# Fitting a helical minibinder to an ArsR-type protein

A surface that mixes leucine, methionine and aromatic side chains with charged ones poses a chemical problem: a partner must cover the greasy parts without stranding charges away from water. Here that surface belongs to a bacterial HTH arsR-type domain-containing protein, and the partner is a 65-residue minibinder that meets it with two helices.

Target sequence: MRLREDVKRMKALTDENRLAIMLALQHGEKCGCDLLEELNISQPTLSHHMKILANSGLVDYYKEGRWIYYSISAKGVQAFRDMIAFYARCDCETNGNIACGRENK

Starting binder: SEAERRQKIRNLIRAFKFGKNLAQIILRKPERRGGSEEDKQAARELREIIRKFREIIRRLEERLQ

Predicted structure:
């Protein structure tokens, strides 16, 4: 069922720290150490959020030596974009033509 | 700087408002009346997601004061 996966992705972003993590990663991968310093959070807190983000498919990670490196998952972002397109299309069909694909000048 | 911090907060508010609106659209479809237990559980989770987004937005708006 698509709905359960869509809810899981949305739920992963219902936290300021998790959204801040996504923003910190938007320009490329970072190690956990960089994220701890940039976000001013503890390592257990970072680990907790990264498990949620990885389980939702939004973040990939790998270990190299003692360090964990995190990056935005292109596959996960595409799934999120597909979710938006699916539901935003329904708005257009409900006679809300102006709301769909709104563009300023 | 302080101007950059405030702009980041405004961007976060915008992002969370978008997420809230998306959750509301998803909740509206499919119809939850008479749905499966899985659909009813998803609806409950979507309402909680909307509540969390509203609370985050409220807190962020307070930080811009």
């Amino acid at each position: 069922m698509r709905l359960r996966e869509d809810v899981k992705r949305m739920k992963a972003l219902t936290d300021e720290n998790r959204l801040a993590i996504m923003l910190a990663l938007q320009h490329g991968e970072k190690c956990g150490c960089d994220l701890l310093e940039e976000l001013n959070i503890s390592q257990p807190t970072l680990s907790h959020h990264m498990k949620i983000l990885a389980n939702s498919g939004l973040v990939d990670y790998y270990k190299e030596g003692r360090w964990i490196y995190y990056s935005i998952s292109a596959k996960g972002v595409q799934a999120f974009r597909d979710m938006i397109a699916f539901y935003a299309r329904c708005d257009c069909e409900t006679n809300g033509n102006i709301a769909c694909g709104r563009e300023n000048k | 700087s302080e101007a950059e911090r405030r702009q980041k907060i405004r961007n976060l508010i915008r992002a969370f408002k978008f997420g809230k609106n998306l959750a509301q659209i998803i909740l509206r479809k499919p119809e939850r009346r008479g749905g499966s237990e899985e659909d009813k559980q998803a609806a409950r989770e979507l309402r909680e997601i909307i509540r969390k987004f509203r609370e985050i937005i409220r807190r962020l708006e307070e930080r811009l004061q």

All structures, and all verdicts on whether binding rises, falls or holds, are computed rather than measured. Each variant mutates the incumbent, the best binder so far. Residues belong to the binder unless marked as the target's.

## 1. R28N, E38D, K52N, I56H

Is binding enhanced by combining R28N, E38D, K52N and I56H? No, predicted binding is greatly diminished. In the incumbent, Glu38 pairs with target Arg4, Lys52 rests on target Thr14, and Ile56 covers target Thr14, Asp15 and Glu16; Arg28 has no steady partner. The variant cannot be placed reliably. Disturbing three helix 2 contacts may be responsible.

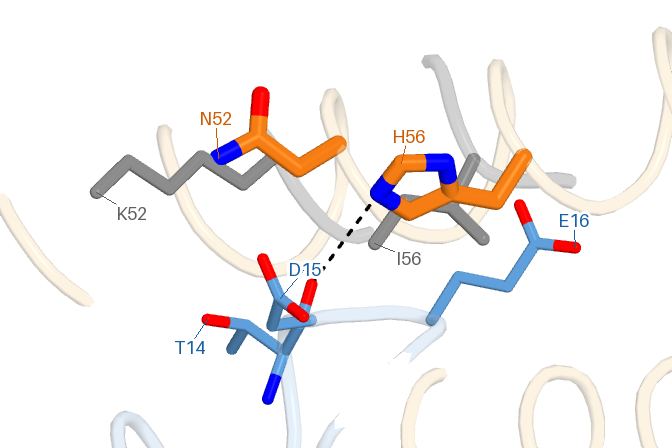
I56H and K52N near target Thr14, Asp15 and Glu16, with old side chains gray, new ones orange and target residues blue. The close-ups each come from a single predicted structure, whose polar contacts are dashed; the text follows the consensus of the predictions, so the two can differ.

## 2. A42S, L46D

Suppose A42S and L46D are swapped in. Would that be an upgrade? No, a large predicted downgrade. Ala42 and Leu46, on helix 2, sit against target Leu3 and Val7 respectively. No dependable binding mode emerges, plausibly because polar groups, especially a carboxylate, suit this greasy patch poorly.

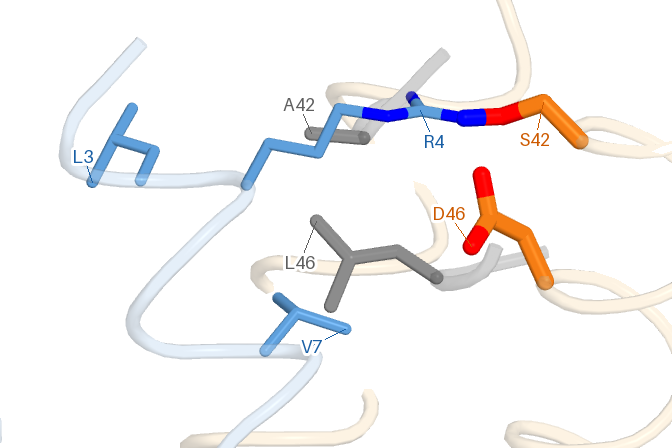
L46D and A42S beside target Leu3, Arg4 and Val7.

## 3. R32K, R63M

Could R32K with R63M weaken the interaction? Yes, it is expected to weaken it severely. Arg32 lies against target Leu3, and Arg63 forms a salt bridge with target Glu16. The new contacts are uncertain, but methionine cannot keep that charge pair, which may explain part of the loss.

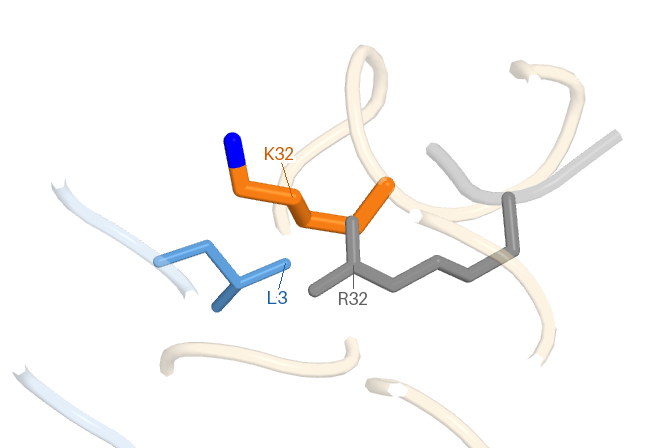
R32K beside target Leu3.

## 4. L12P

Relative to the incumbent, is L12P a tighter or a looser binder? Much looser, by prediction. Leu12, in helix 1, meets target Leu19, and the variant finds no convincing fit. Proline offers less hydrophobic reach and lacks the backbone NH that a helix uses, so both packing and helix probably suffer.

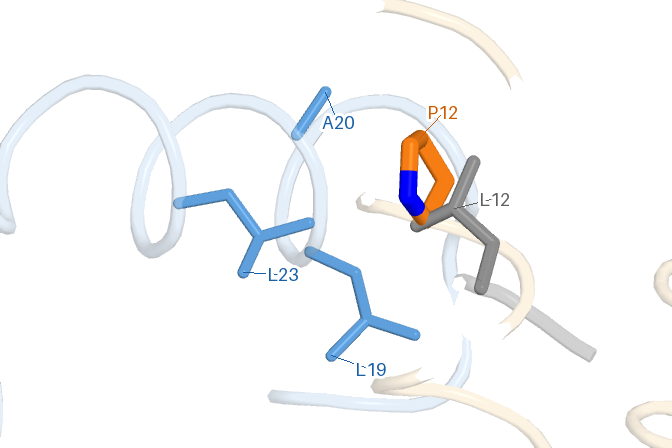
L12P near target Leu19, Ala20 and Leu23.

## 5. L22M, E38Q, E45N, L60F

Is binding enhanced by L22M, E38Q, E45N and L60F together? No, computed binding falls sharply. Leu22 nestles against target Met10 and Tyr87, Glu38 pairs with target Arg4, Glu45 leans on target Val7, and Leu60 grazes target Glu16. A charge pair is removed and packing side chains are reshaped, but without a trustworthy model of the complex the cause stays open.

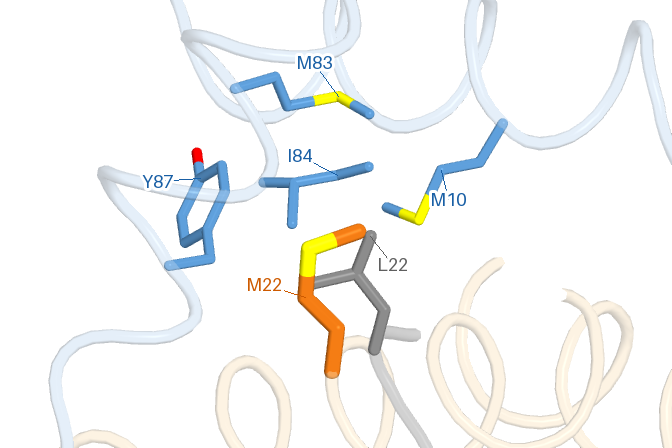
L22M among target Met10, Met83, Ile84 and Tyr87.

## 6. A23I, L60Y

Would swapping in A23I and L60Y be an upgrade? No, a steep modelled downgrade. Ala23 only brushes target Met10, as Leu60 does target Glu16. Both mutations add bulk, and the binder's placement becomes uncertain, suggesting that a light contact need not mean spare room.

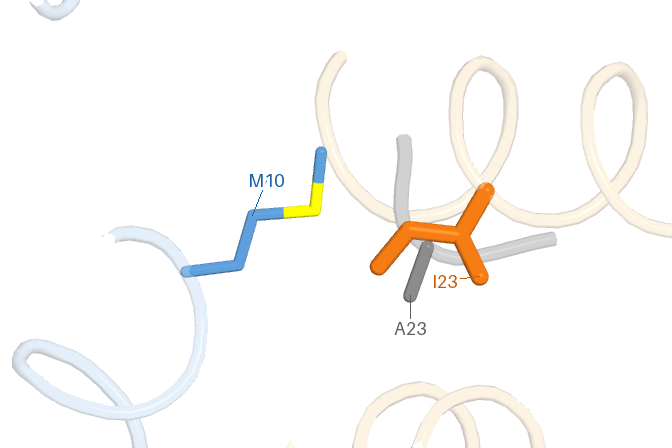
A23I beside target Met10.

## 7. L22Y, R28Y

Could L22Y with R28Y weaken the interaction? Yes, a large loss is predicted. Arg28 has no steady contact to lose, whereas Leu22 fits against target Met10 and Tyr87. The new arrangement is unresolved, though tyrosine may be too large or too polar for leucine's place.

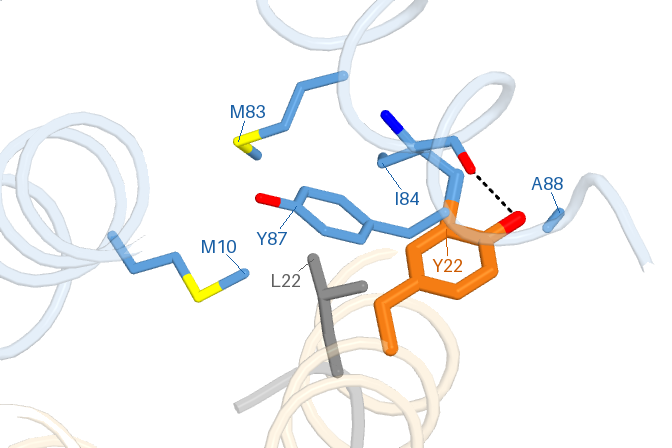
L22Y among target Met10, Met83, Ile84, Tyr87 and Ala88.

## 8. G19L, I25H, I49Y, R63T

Is the variant carrying G19L, I25H, I49Y and R63T tighter or looser than the incumbent? Looser, as modelled. Gly19 skims target Met10, Ile25 meets target Tyr87 and Asp91, Ile49 spans target Met10, Lys11 and Thr14, and Arg63 pairs with target Glu16. No clear docking results. Trading two isoleucines for more polar rings could hurt, as could losing the salt bridge.

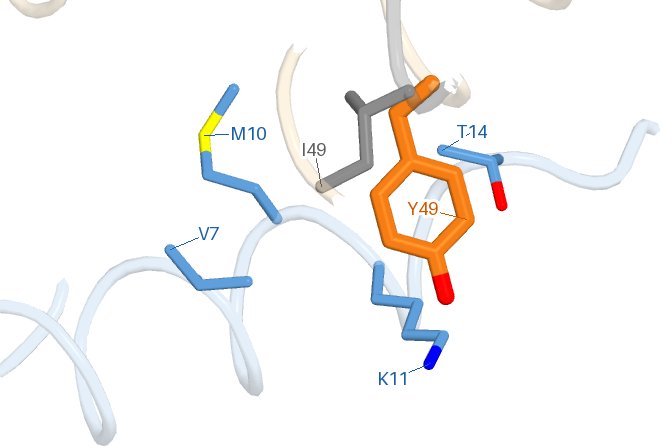
I49Y, laid onto the earlier design's pose, near target Val7, Met10, Lys11 and Thr14.

## 9. K29I, L60K

Is binding enhanced by K29I with L60K? No, it is predicted to diminish. Lys29 rests on target Cys90, and Leu60 just reaches target Glu16. Lysine might seem a natural partner for that glutamate, but no reliable structure supports the pairing, and the contacts leave the loss unexplained.

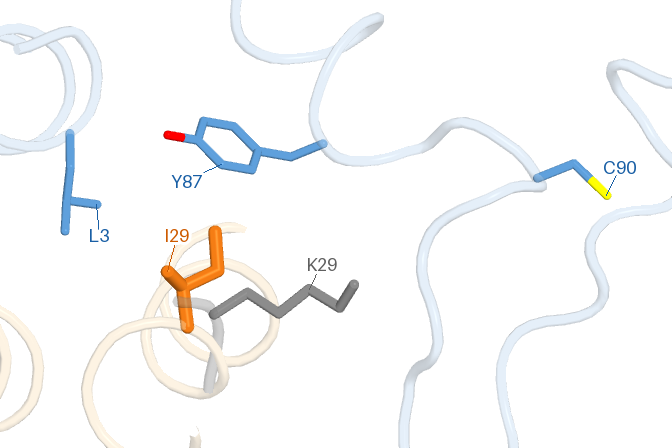
K29I near target Leu3, Tyr87 and Cys90.

## 10. K29V

Suppose K29V goes in alone. Is that an upgrade? Yes, a large predicted upgrade, and this variant replaces the starting binder as incumbent. Where Lys29 lay on target Cys90, Val29 only grazes target Tyr87. The gains appear elsewhere: Phe16, Ile26 and Pro30 pick up target Asp15, Met10 and Leu3 respectively. Removing a long, charged side chain may let helix 1 settle against this largely hydrophobic surface. If so, the preceding variant may suffer from L60K or from isoleucine's extra bulk.

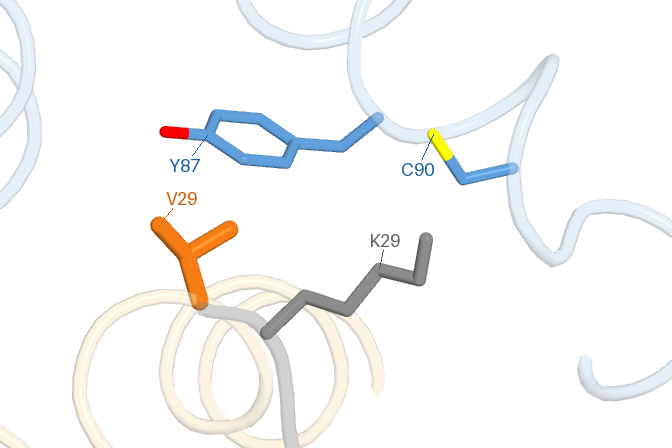
K29V beside target Tyr87 and Cys90.

## 11. R28I

Could R28I weaken the interaction? Unlikely; predicted binding stays similar, and the incumbent remains. In this incumbent Arg28 forms a salt bridge with target Asp91, while Ile28 finds no lasting partner. The bridge seems to add little, perhaps because water competes for both charges.

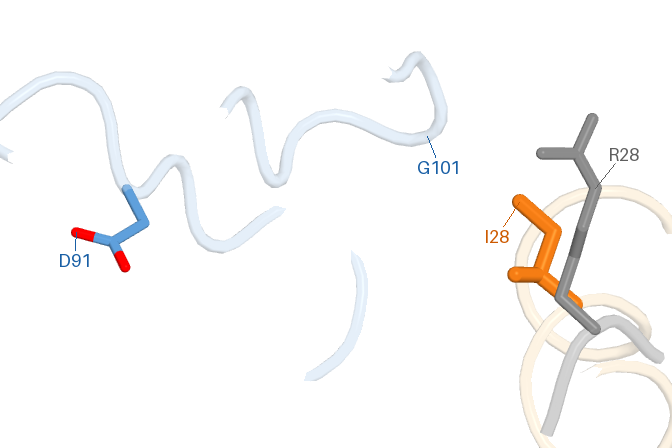
R28I near target Asp91 and Gly101.

## 12. A15T, R28K, K52L, L60Y

Do A15T, R28K, K52L and L60Y make a tighter or a looser binder? Far looser, by computation. Ala15 sits on target Leu19, Arg28 pairs with target Asp91, Lys52 meets target Thr14, and Leu60 now lies against target Glu16. The variant has no credible placement. Threonine or tyrosine may crowd the interface, but neither is tested alone.

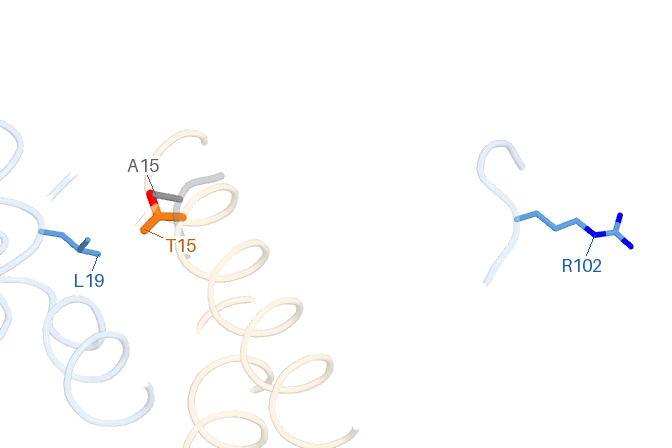
A15T near target Leu19 and Arg102.

## 13. I26M, P30V

Is binding enhanced by I26M with P30V? Yes, predicted binding is enhanced, and both mutations carry forward. Ile26 touches target Met10 and Tyr87; the longer, flexible Met26 keeps these and adds target Asp6 and Met83. Val30 retains proline's contact with target Leu3 while restoring a backbone NH to helix 1. Val29 also gains target Asp91, and Arg32 target Thr94. Fuller packing, a more regular helix, or both may account for the gain.

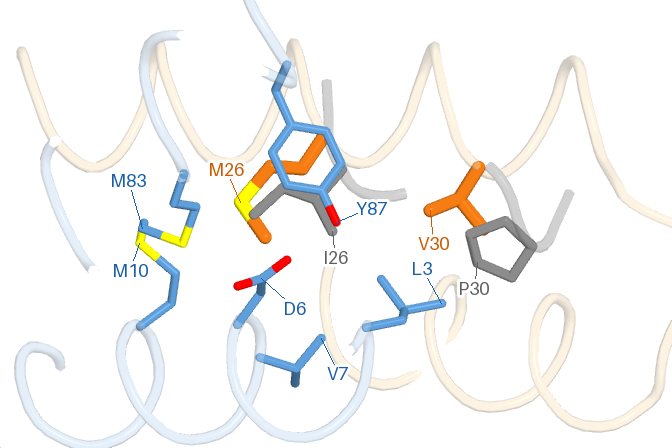
I26M and P30V among target Leu3, Asp6, Val7, Met10, Met83 and Tyr87.

## 14. I25V, R28N, L46I, F53L

Suppose I25V, R28N, L46I and F53L arrive together. Is that an upgrade? No, a major predicted downgrade. Val25 keeps target Tyr87 but loses target Asp91, and Asn28 gives up the salt bridge to that aspartate. Ile46 still meets target Val7. Phe53 covers target Met10, Leu13 and Thr14, whereas Leu53 reaches only the threonine. Although Met26 gains target Val7, Leu12 leaves target Ala20, and Leu22 leaves target Phe80 and Ile84. Seemingly conservative trimming appears to loosen both helices.

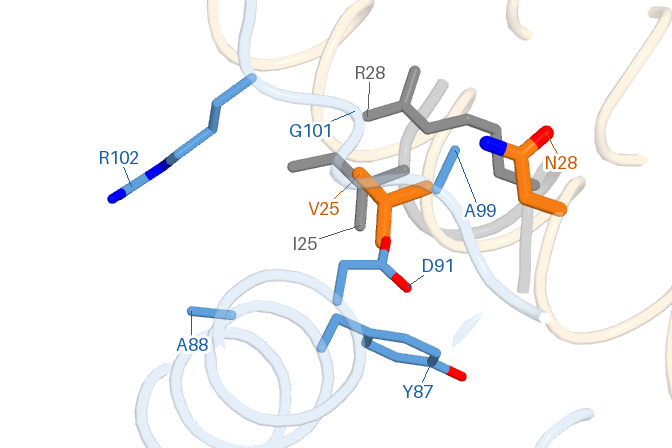
I25V and R28N near target Tyr87, Ala88 and Asp91.

## 15. F16A, F18L, V29Y, R32H

Could F16A, F18L, V29Y and R32H weaken the interaction? Unlikely; they are predicted to strengthen it, and all four join the incumbent. Val29 by now touches target Tyr87, Cys90 and Asp91; Tyr29 instead lies against target Phe86, Tyr87 and Cys90. Met26 adds target Val7.

Other contacts shrink. Phe16 covers target Asp15, Glu16 and Leu19, but Ala16 merely brushes that leucine, and Ala15 lets go of it. Leu18 and His32 lose their predecessors' contacts with target Ile84 and Thr94 respectively. Aromatic packing by Tyr29 may outweigh these losses, though no variant isolates it.

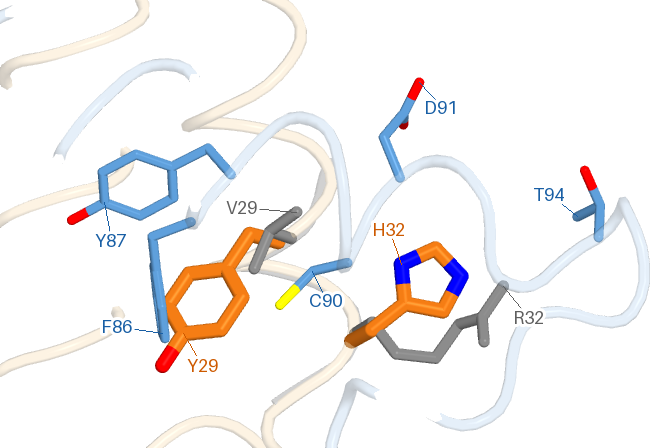
V29Y and R32H near target Phe86, Tyr87, Cys90, Asp91 and Thr94.

## 16. R28Q

Relative to the incumbent, is R28Q tighter or looser? Neither; predicted affinity is about the same, so Arg28 stays. Gln28 trades the salt bridge with target Asp91 for a faint touch on target Asn97. Leu22 slips from target Ile84 and Ile25 from target Asp91. Again the bridge looks dispensable.

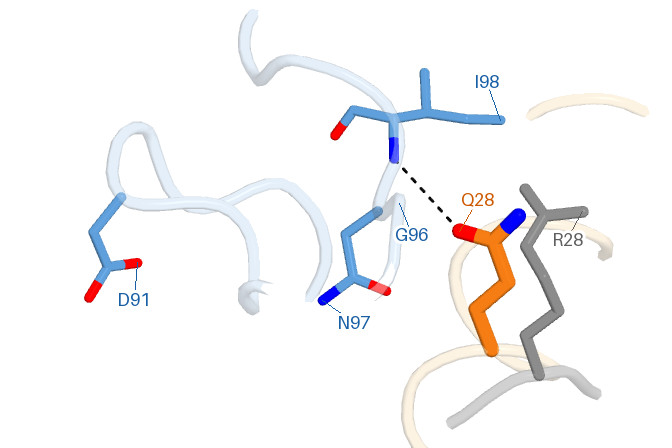
R28Q near target Asp91, Gly96, Asn97 and Ile98.

## What this target wants

Variant 15 is the best overall, with far better predicted binding than the start, from which it differs by F16A, F18L, I26M, K29Y, P30V and R32H.

Its sequence: SEAERRQKIRNLIRAAKLGKNLAQIMLRYVEHRGGSEEDKQAARELREIIRKFREIIRRLEERLQ

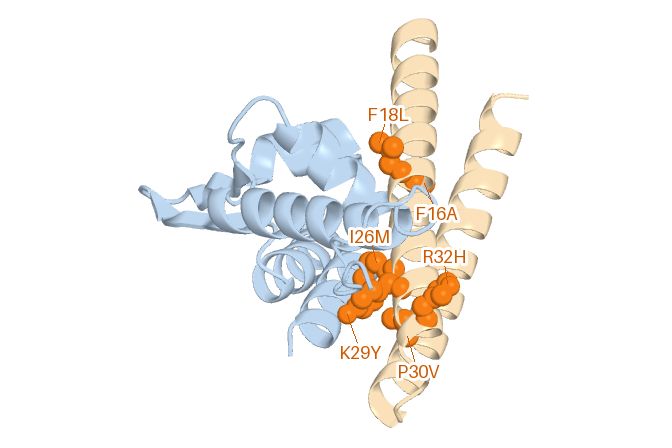
The final complex, with the target pale blue, the binder pale orange and side chains that differ from the start as orange spheres.

The predictions favor a broad hydrophobic face on helix 1. Leu12 meets target Leu19, Ala20 and Leu23; Leu22 meets target Met10, Phe80 and Ile84; and Val30 covers target Leu3. Ile25, flexible Met26 and an uncharged residue at position 29, tyrosine in the best variant, gather around target Tyr87.

On helix 2, they favor nonpolar Ala42 and Leu46 against target Leu3 and Val7, and bulky hydrophobic Ile49, Phe53 and Ile56 around target Thr14. Glu45 and Arg63 supply opposite charges for target Lys11 and Glu16, while position 28 tolerates losing its charge.

They disfavor proline at position 12. With less certainty, because the mutations come in groups, they also disfavor polar residues at 42 and 46, replacing Leu22, trimming Ile25 and Phe53, removing the charge at 63, and aromatic rings at 60.